A tyrosine sits on one helix of the target, beside leucines and an isoleucine from another, forming a nonpolar patch ringed by arginines and glutamates. The target is an addiction module antidote protein from Stenotrophomonas, and the binder is a 91-residue minibinder.

Target sequence: MSDSEFKILPINSAAARAAERADYLDVRMRMEGCDESSIARALLLIAELDGMSRIAQACGLSVETLRRQLNGTRPLYLETVLGVMRAMNLQLRVEDREPLQS

Starting binder sequence: STLWYIEAKNVKAKDGKIYEAEGLIDLEKRIIAAKLIKDGEVVAVLREELNEDFGVAKELESYGAHSDEEEQELLKQIMEKAIEMLKEQLN

Here is the predicted structure of the unmutated complex.
């Protein structure tokens, strides 16, 4: 208990609530070692926060199917990632990584 | 900011198992959503509505992905501690 490392941080955004969710996802996707599992777990939290039933309906999935993809008991399909983001009015962008050698 | 991120690492349970927890608190809606992770796997999830004093006003949903009641209770305890810490930061 004593050396459990608790971290509590605001997700700061200048503007809208959707921007805060976008900032959270962006941070998680930029983390070293980002993989399907890390993305699924991040989407799991924001989908549960918004209401899993609404998100699943917008994706054309049952709640159980969406939960299984997001909690790691089923593969997470790219179509599902895009569907969840669209349901939350979020958009993916692609950027070049800043090169270490210039 | 109305959205807060919670993370607890290296949480040791009574049985010696090591867990990690992550959560989000929406202060505007007063909802917390959180998950408990063991060995990279989500083992419990909770979603609760909070009152003005950050006590549990209503448990909206709580489930174990592959867990028993002990893991669900652990997640609740972790989030209670995290909420106490948040209250200190908000002063």
């Amino acid at each position: 208990m004593s050396d459990s490392e608790f971290k509590i941080l605001p997700i700061n955004s200048a503007a809208a609530r959707a921007a805060e969710r976008a900032d959270y996802l962006d941070v998680r996707m930029r983390m070293e070692g980002c993989d399907e599992s890390s993305i699924a777990r991040a989407l799991l939290l924001i989908a549960e926060l918004d209401g899993m039933s609404r998100i699943a309906q917008a994706c054309g999935l049952s709640v159980e199917t969406l939960r299984r993809q997001l909690n790691g008991t089923r593969p997470l399909y790219l179509e599902t990632v895009l569907g969840v983001m669209r349901a939350m009015n979020l958009q993916l962008r692609v950027e070049d990584r800043e090169p270490l050698q210039s | 900011s109305t959205l807060w991120y919670i993370e607890a690492k290296n949480v040791k349970a009574k049985d010696g198992k090591i867990y990690e927890a992550e959560g989000l608190i929406d202060l505007e809606k007063r909802i917390i959503a959180a998950k408990l992770i063991k060995d990279g796997e989500v083992v419990a999830v909770l979603r609760e509505e909070l009152n003005e004093d950050f006590g549990v006003a209503k448990e909206l949903e709580s489930y174990g992905a592959h867990s028993d009641e002990e893991e669900q209770e652990l997640l609740k305890q972790i989030m209670e501690k995290a909420i106490e810490m948040l209250k200190e930061q908000l002063n």

Every structure and effect described here is a computational prediction, not a measurement.

That tyrosine is target Y24, and binder L24 initially rests against it and target L45, I46 and L49. The binder's first strand pairs with a target strand running from E5 toward I11, while its helix covers target F6 and I8. Each design is compared with the parent sequence, meaning the best so far.

With I37V, the binder's predicted hold on the target is essentially unchanged. Isoleucine on strand 4 lies against target R41, which the shorter valine scarcely reaches. That contact seems to contribute little, and the parent sequence keeps I37.

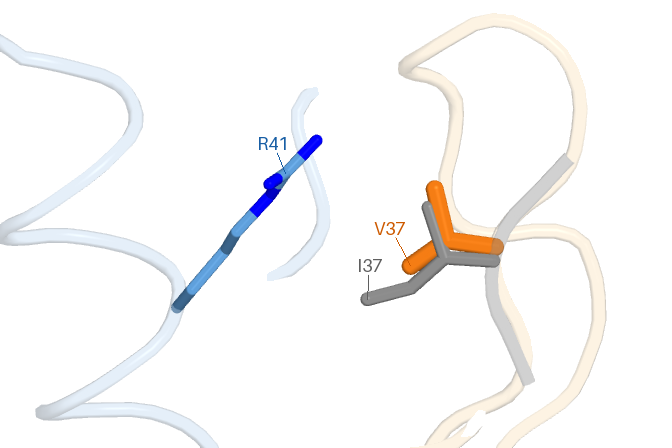
I37V beside target R41, with the old side chain gray, the new one orange and the target blue. Throughout, dashed lines are the polar contacts of just the one model drawn; the text goes by what most predictions agree on, which may be fewer bonds.

L3H renders the binder less potent at binding in the prediction. L3, on strand 1, shares backbone hydrogen bonding with target I11 and leans on I11 and E20. The histidine variant has no reliable pose, so we can only infer that a polar ring suits I11 less well.

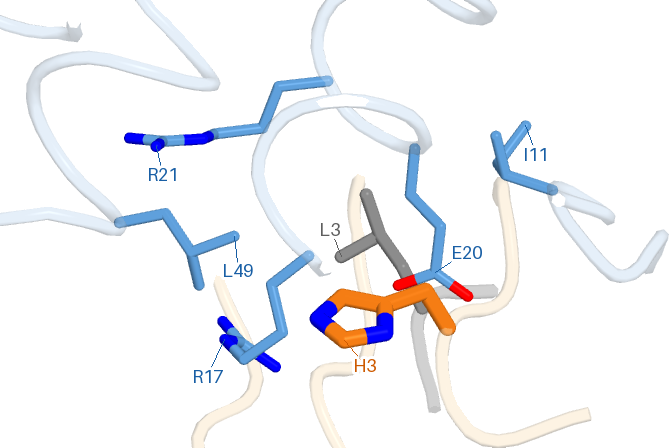
L3H overlaid on the parent pose, near target I11, R17 and E20.

The L3E variant comes next, and its computed binding is weaker than that of the parent sequence. Its placement is also uncertain. Glutamate would remove nonpolar surface beside target I11 and bring negative charge toward E20, either of which could be costly.

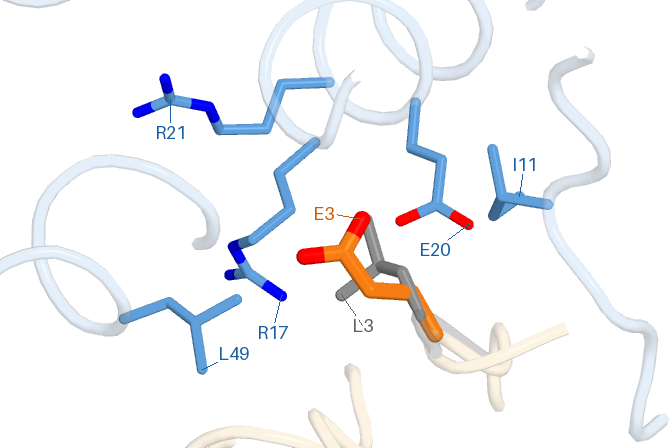
L3E overlaid on the parent pose, near target I11, E20 and R21.

With L24Y on binder strand 3, the modelled hold loosens. Leucine fits among target Y24, L45, I46 and L49, whereas the variant cannot be placed with confidence. A ring tipped with a hydroxyl may be too bulky for this patch.

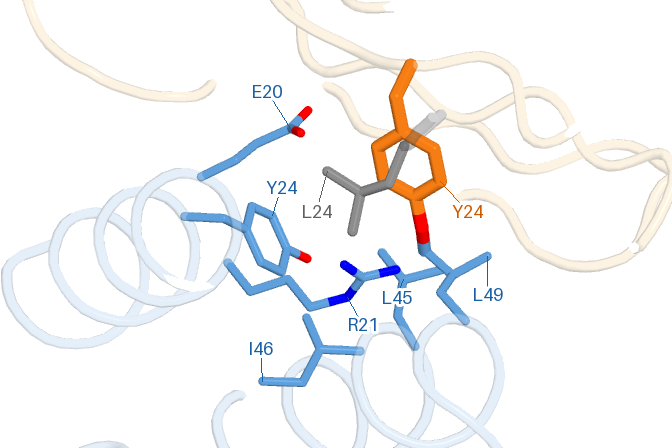
Binder L24Y among target Y24, L45, I46 and L49.

I6D is predicted to make the binder more potent, and it enters the parent sequence. Isoleucine on strand 1 only grazes target K7 and I8, while aspartate meets target A15 in a shifted pose. Binder L3 trades its backbone partner, target I11, for A18, and binder W4 reaches target R17. Aspartate favors strands less than isoleucine does, so the gain may come from letting this edge rearrange.

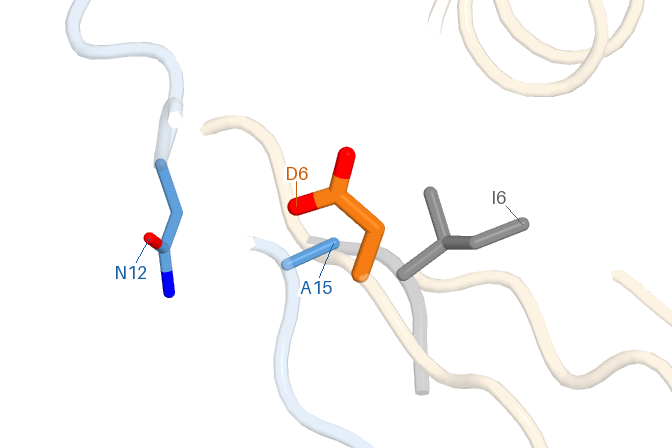
I6D near target N12 and A15, with the old binder laid onto the new pose.

For the D6T variant, predicted binding is weaker than that of the new parent sequence. No dependable pose shows what becomes of the contact with target A15. Threonine branches at its beta carbon, as isoleucine does, and may undo what aspartate allows.

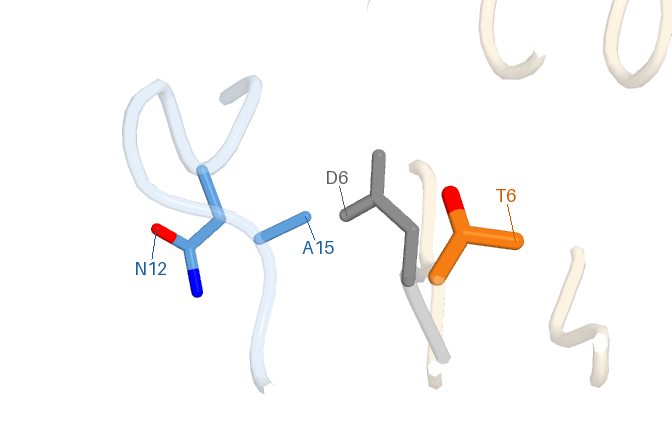
D6T overlaid on the parent pose, beside target N12 and A15.

With Y5F, the computed hold loosens sharply. Binder Y5, on strand 1, now pairs its backbone with target A16 and touches A16, Y24 and V27. Phenylalanine lacks only the hydroxyl, yet the variant has no reliable pose. The contacts do not explain so large a loss.

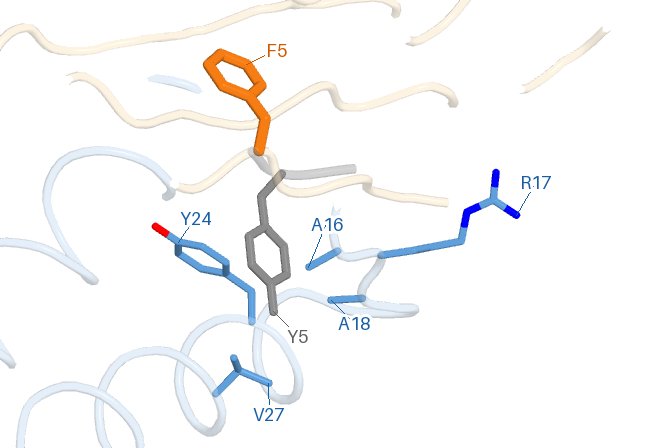
Y5F overlaid on the parent pose, near target A16, Y24 and V27.

Y5F and K35T together render the binder far more potent in the prediction, and both are carried forward. The pose shifts, and F5 leaves target A16 to lie against Y24, R28, M31 and L45. On strand 4, K35 touches target L45 and hydrogen bonds to the backbone of R41, but brings two positive charges close; T35 instead rests on target L44 and L45. Binder G40 also gains a backbone hydrogen bond to target S37.

Removing the repulsion plausibly permits a pose that buries the phenyl ring. K35T is not tested alone, so we know only that it more than reverses the predicted cost of Y5F. The value of a substitution can depend on its company.

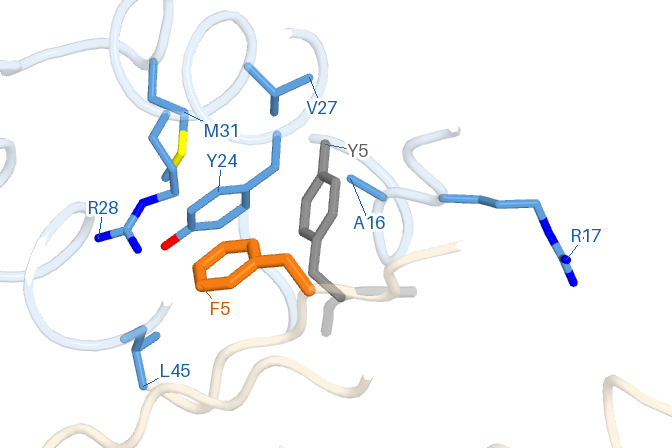
Y5F in the design that also carries K35T, with target Y24, R28, M31 and L45.

The D6V variant shows weaker modelled binding than the parent sequence. Aspartate now only brushes target I8, whereas valine settles against it, and binder K9 regains its original backbone pairing with target E5. Added contacts therefore need not help. Isoleucine, threonine and valine each lose to aspartate here, suggesting that beta branching or the absence of charge is unfavorable.

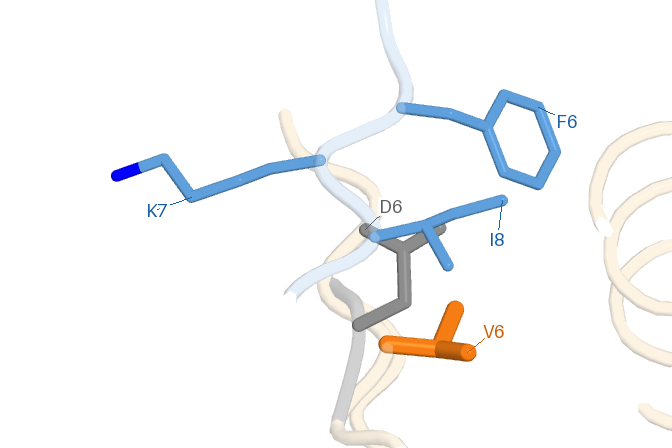
D6V near target F6, K7 and I8, with the old binder laid onto the new pose.

With L24F and L74F, the predicted hold loosens greatly, and no trustworthy pose emerges. Binder L24 occupies the nonpolar patch, while L74, on the binder's helix, has no steady target contact. Crowding at position 24 would agree with L24Y, but L74F could also disturb the binder's fold, and the two cannot be separated.

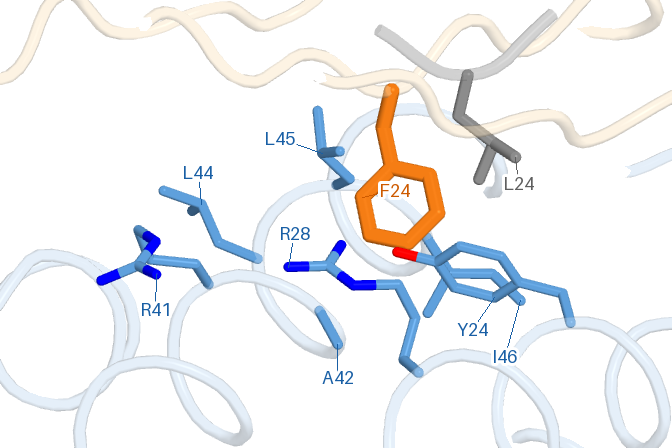
L24F overlaid on the parent pose, among target Y24, R28, L45 and I46.

V42W leaves the binder far less potent in the model. Valine on strand 5 contacts target R41, L44 and N71 and pairs its backbone with N71. Tryptophan keeps those neighbors but loses the pairing. The pose shifts, with binder W4 replacing F5 against target Y24 and R28, so the large indole probably forces a poorer fit overall.

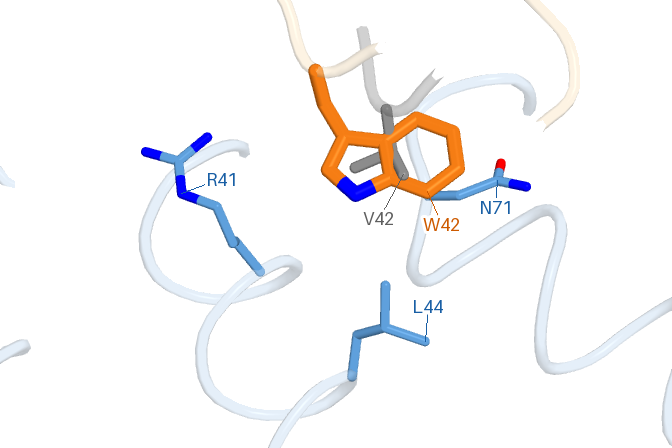
V42W beside target R41, L44 and N71.

The F5W variant has computed binding on par with the parent sequence, which keeps F5. Tryptophan retains target Y24 but gives up R28, M31 and L45. Contacts gained elsewhere may compensate: binder A33 meets target E48, and binder R47 hydrogen bonds to the backbone of target L49.

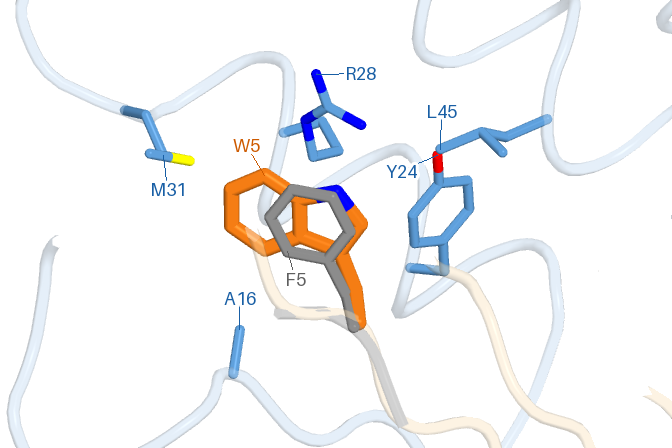
F5W with target Y24, R28, M31 and L45.

With L3F and I37F, the expected hold becomes much looser. Binder position 3 moves from target E20 and R21 to A16, R17 and A18, while position 37 stays on target R41. As with V42W, the pose shifts and binder F5 loses target Y24, R28 and L45. That loss may explain the result, though neither substitution can be blamed alone.

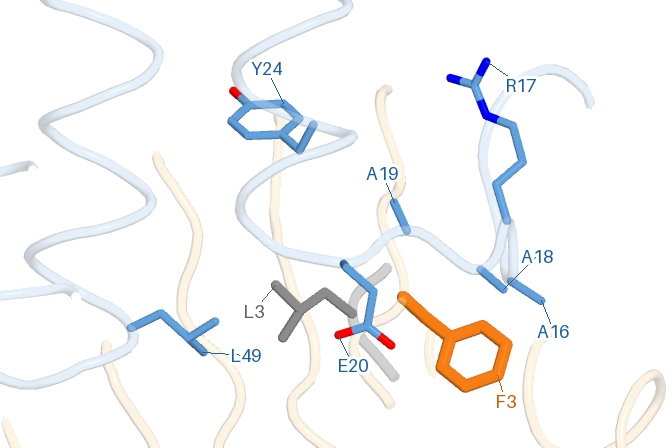
L3F near target A16, R17, A18 and E20.

L24W makes the binder far less potent in the prediction. Leucine's fit against target Y24, L45, I46 and L49 gives way to an uncertain pose. Every design with an aromatic residue at binder position 24 fares worse, which suggests limited room.

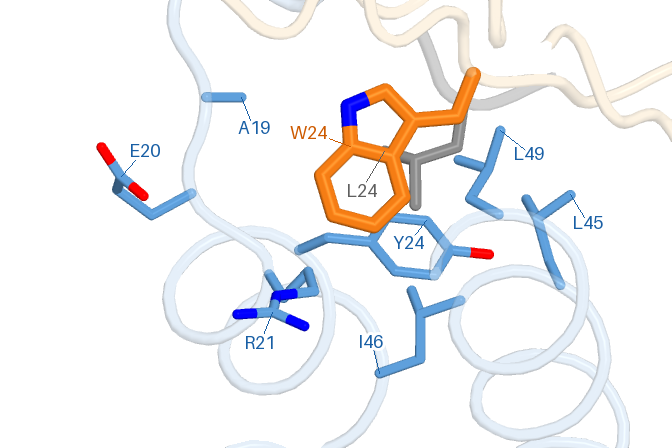
Binder L24W among target Y24, L45, I46 and L49.

For the E41A variant, modelled binding is stronger than that of the parent sequence, and the substitution is kept. Glutamate on strand 5 only skims target N71 and T73, and alanine is just as lightly engaged with these and G72. Elsewhere, binder A33 and Y63 gain contact with target E48, and binder R47 bonds to the backbone of target L49. Meanwhile binder T35 releases target L44 and L45, and binder D26 releases L49. The benefit looks indirect, and the contacts do not establish its cause.

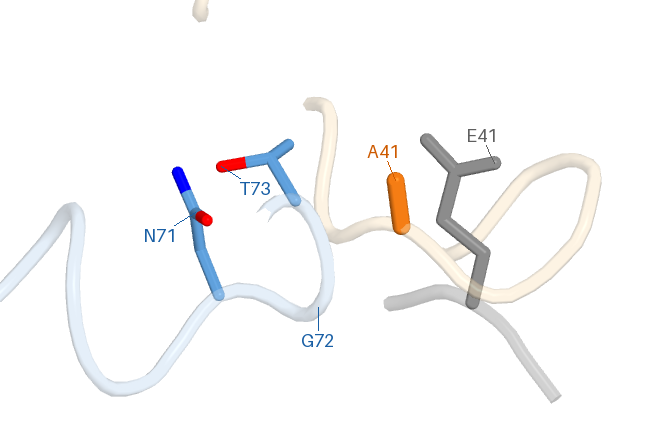
E41A beside target N71, G72 and T73.

With G64P, the predicted hold loosens greatly. Neither residue at this strand 6 position steadily touches the target, yet binder F5 loses target M31 and L45, and binder R47 loses its bond to target L49. Proline restricts the backbone and lacks an amide hydrogen, so it may distort the sheet that presents these side chains.

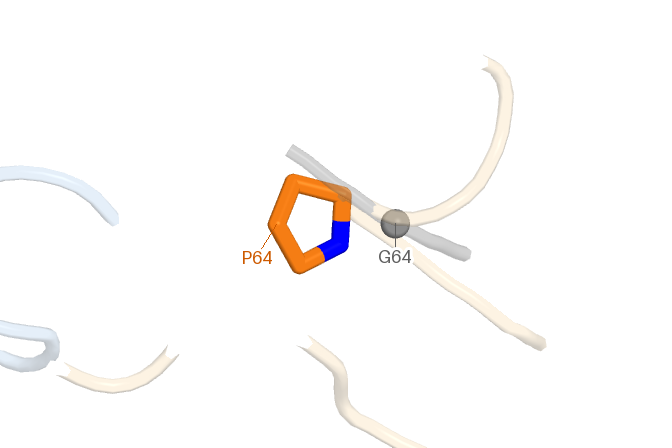
G64P, with no target residue close enough to be drawn.

The best design overall carries Y5F, I6D, K35T and E41A. Its predicted binding is far stronger than that of the starting binder, and its interface is modelled with confidence.

Final binder sequence: STLWFDEAKNVKAKDGKIYEAEGLIDLEKRIIAATLIKDGAVVAVLREELNEDFGVAKELESYGAHSDEEEQELLKQIMEKAIEMLKEQLN

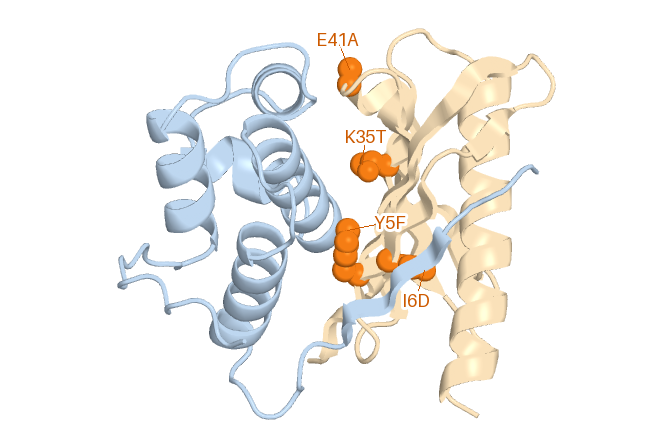
The final complex, with the target pale blue, the binder pale orange and the side chains that differ from the start as orange spheres.

The predictions favor a binder that covers the patch around target Y24 and L45 with nonpolar side chains of matching size. That means leucine at binder position 24 and phenylalanine at 5, the latter accompanied by threonine at 35; tryptophan at 5 does about as well. They also favor leucine at 3, aspartate at 6, alanine at 41 and a compact valine at 42, whose backbone pairs with target N71. Around this core, binder E22 forms salt bridges with target R28 and R41, binder D26 with R17 and binder E61 with R67, although no substitution tests these pairs.

The predictions disfavor aromatic rings at binder position 24, histidine or glutamate at 3, beta-branched residues at 6, tryptophan at 42 and proline at 64. Substitutions elsewhere that draw binder F5 away from its nonpolar partners also deserve caution, since they accompany large losses in predicted binding.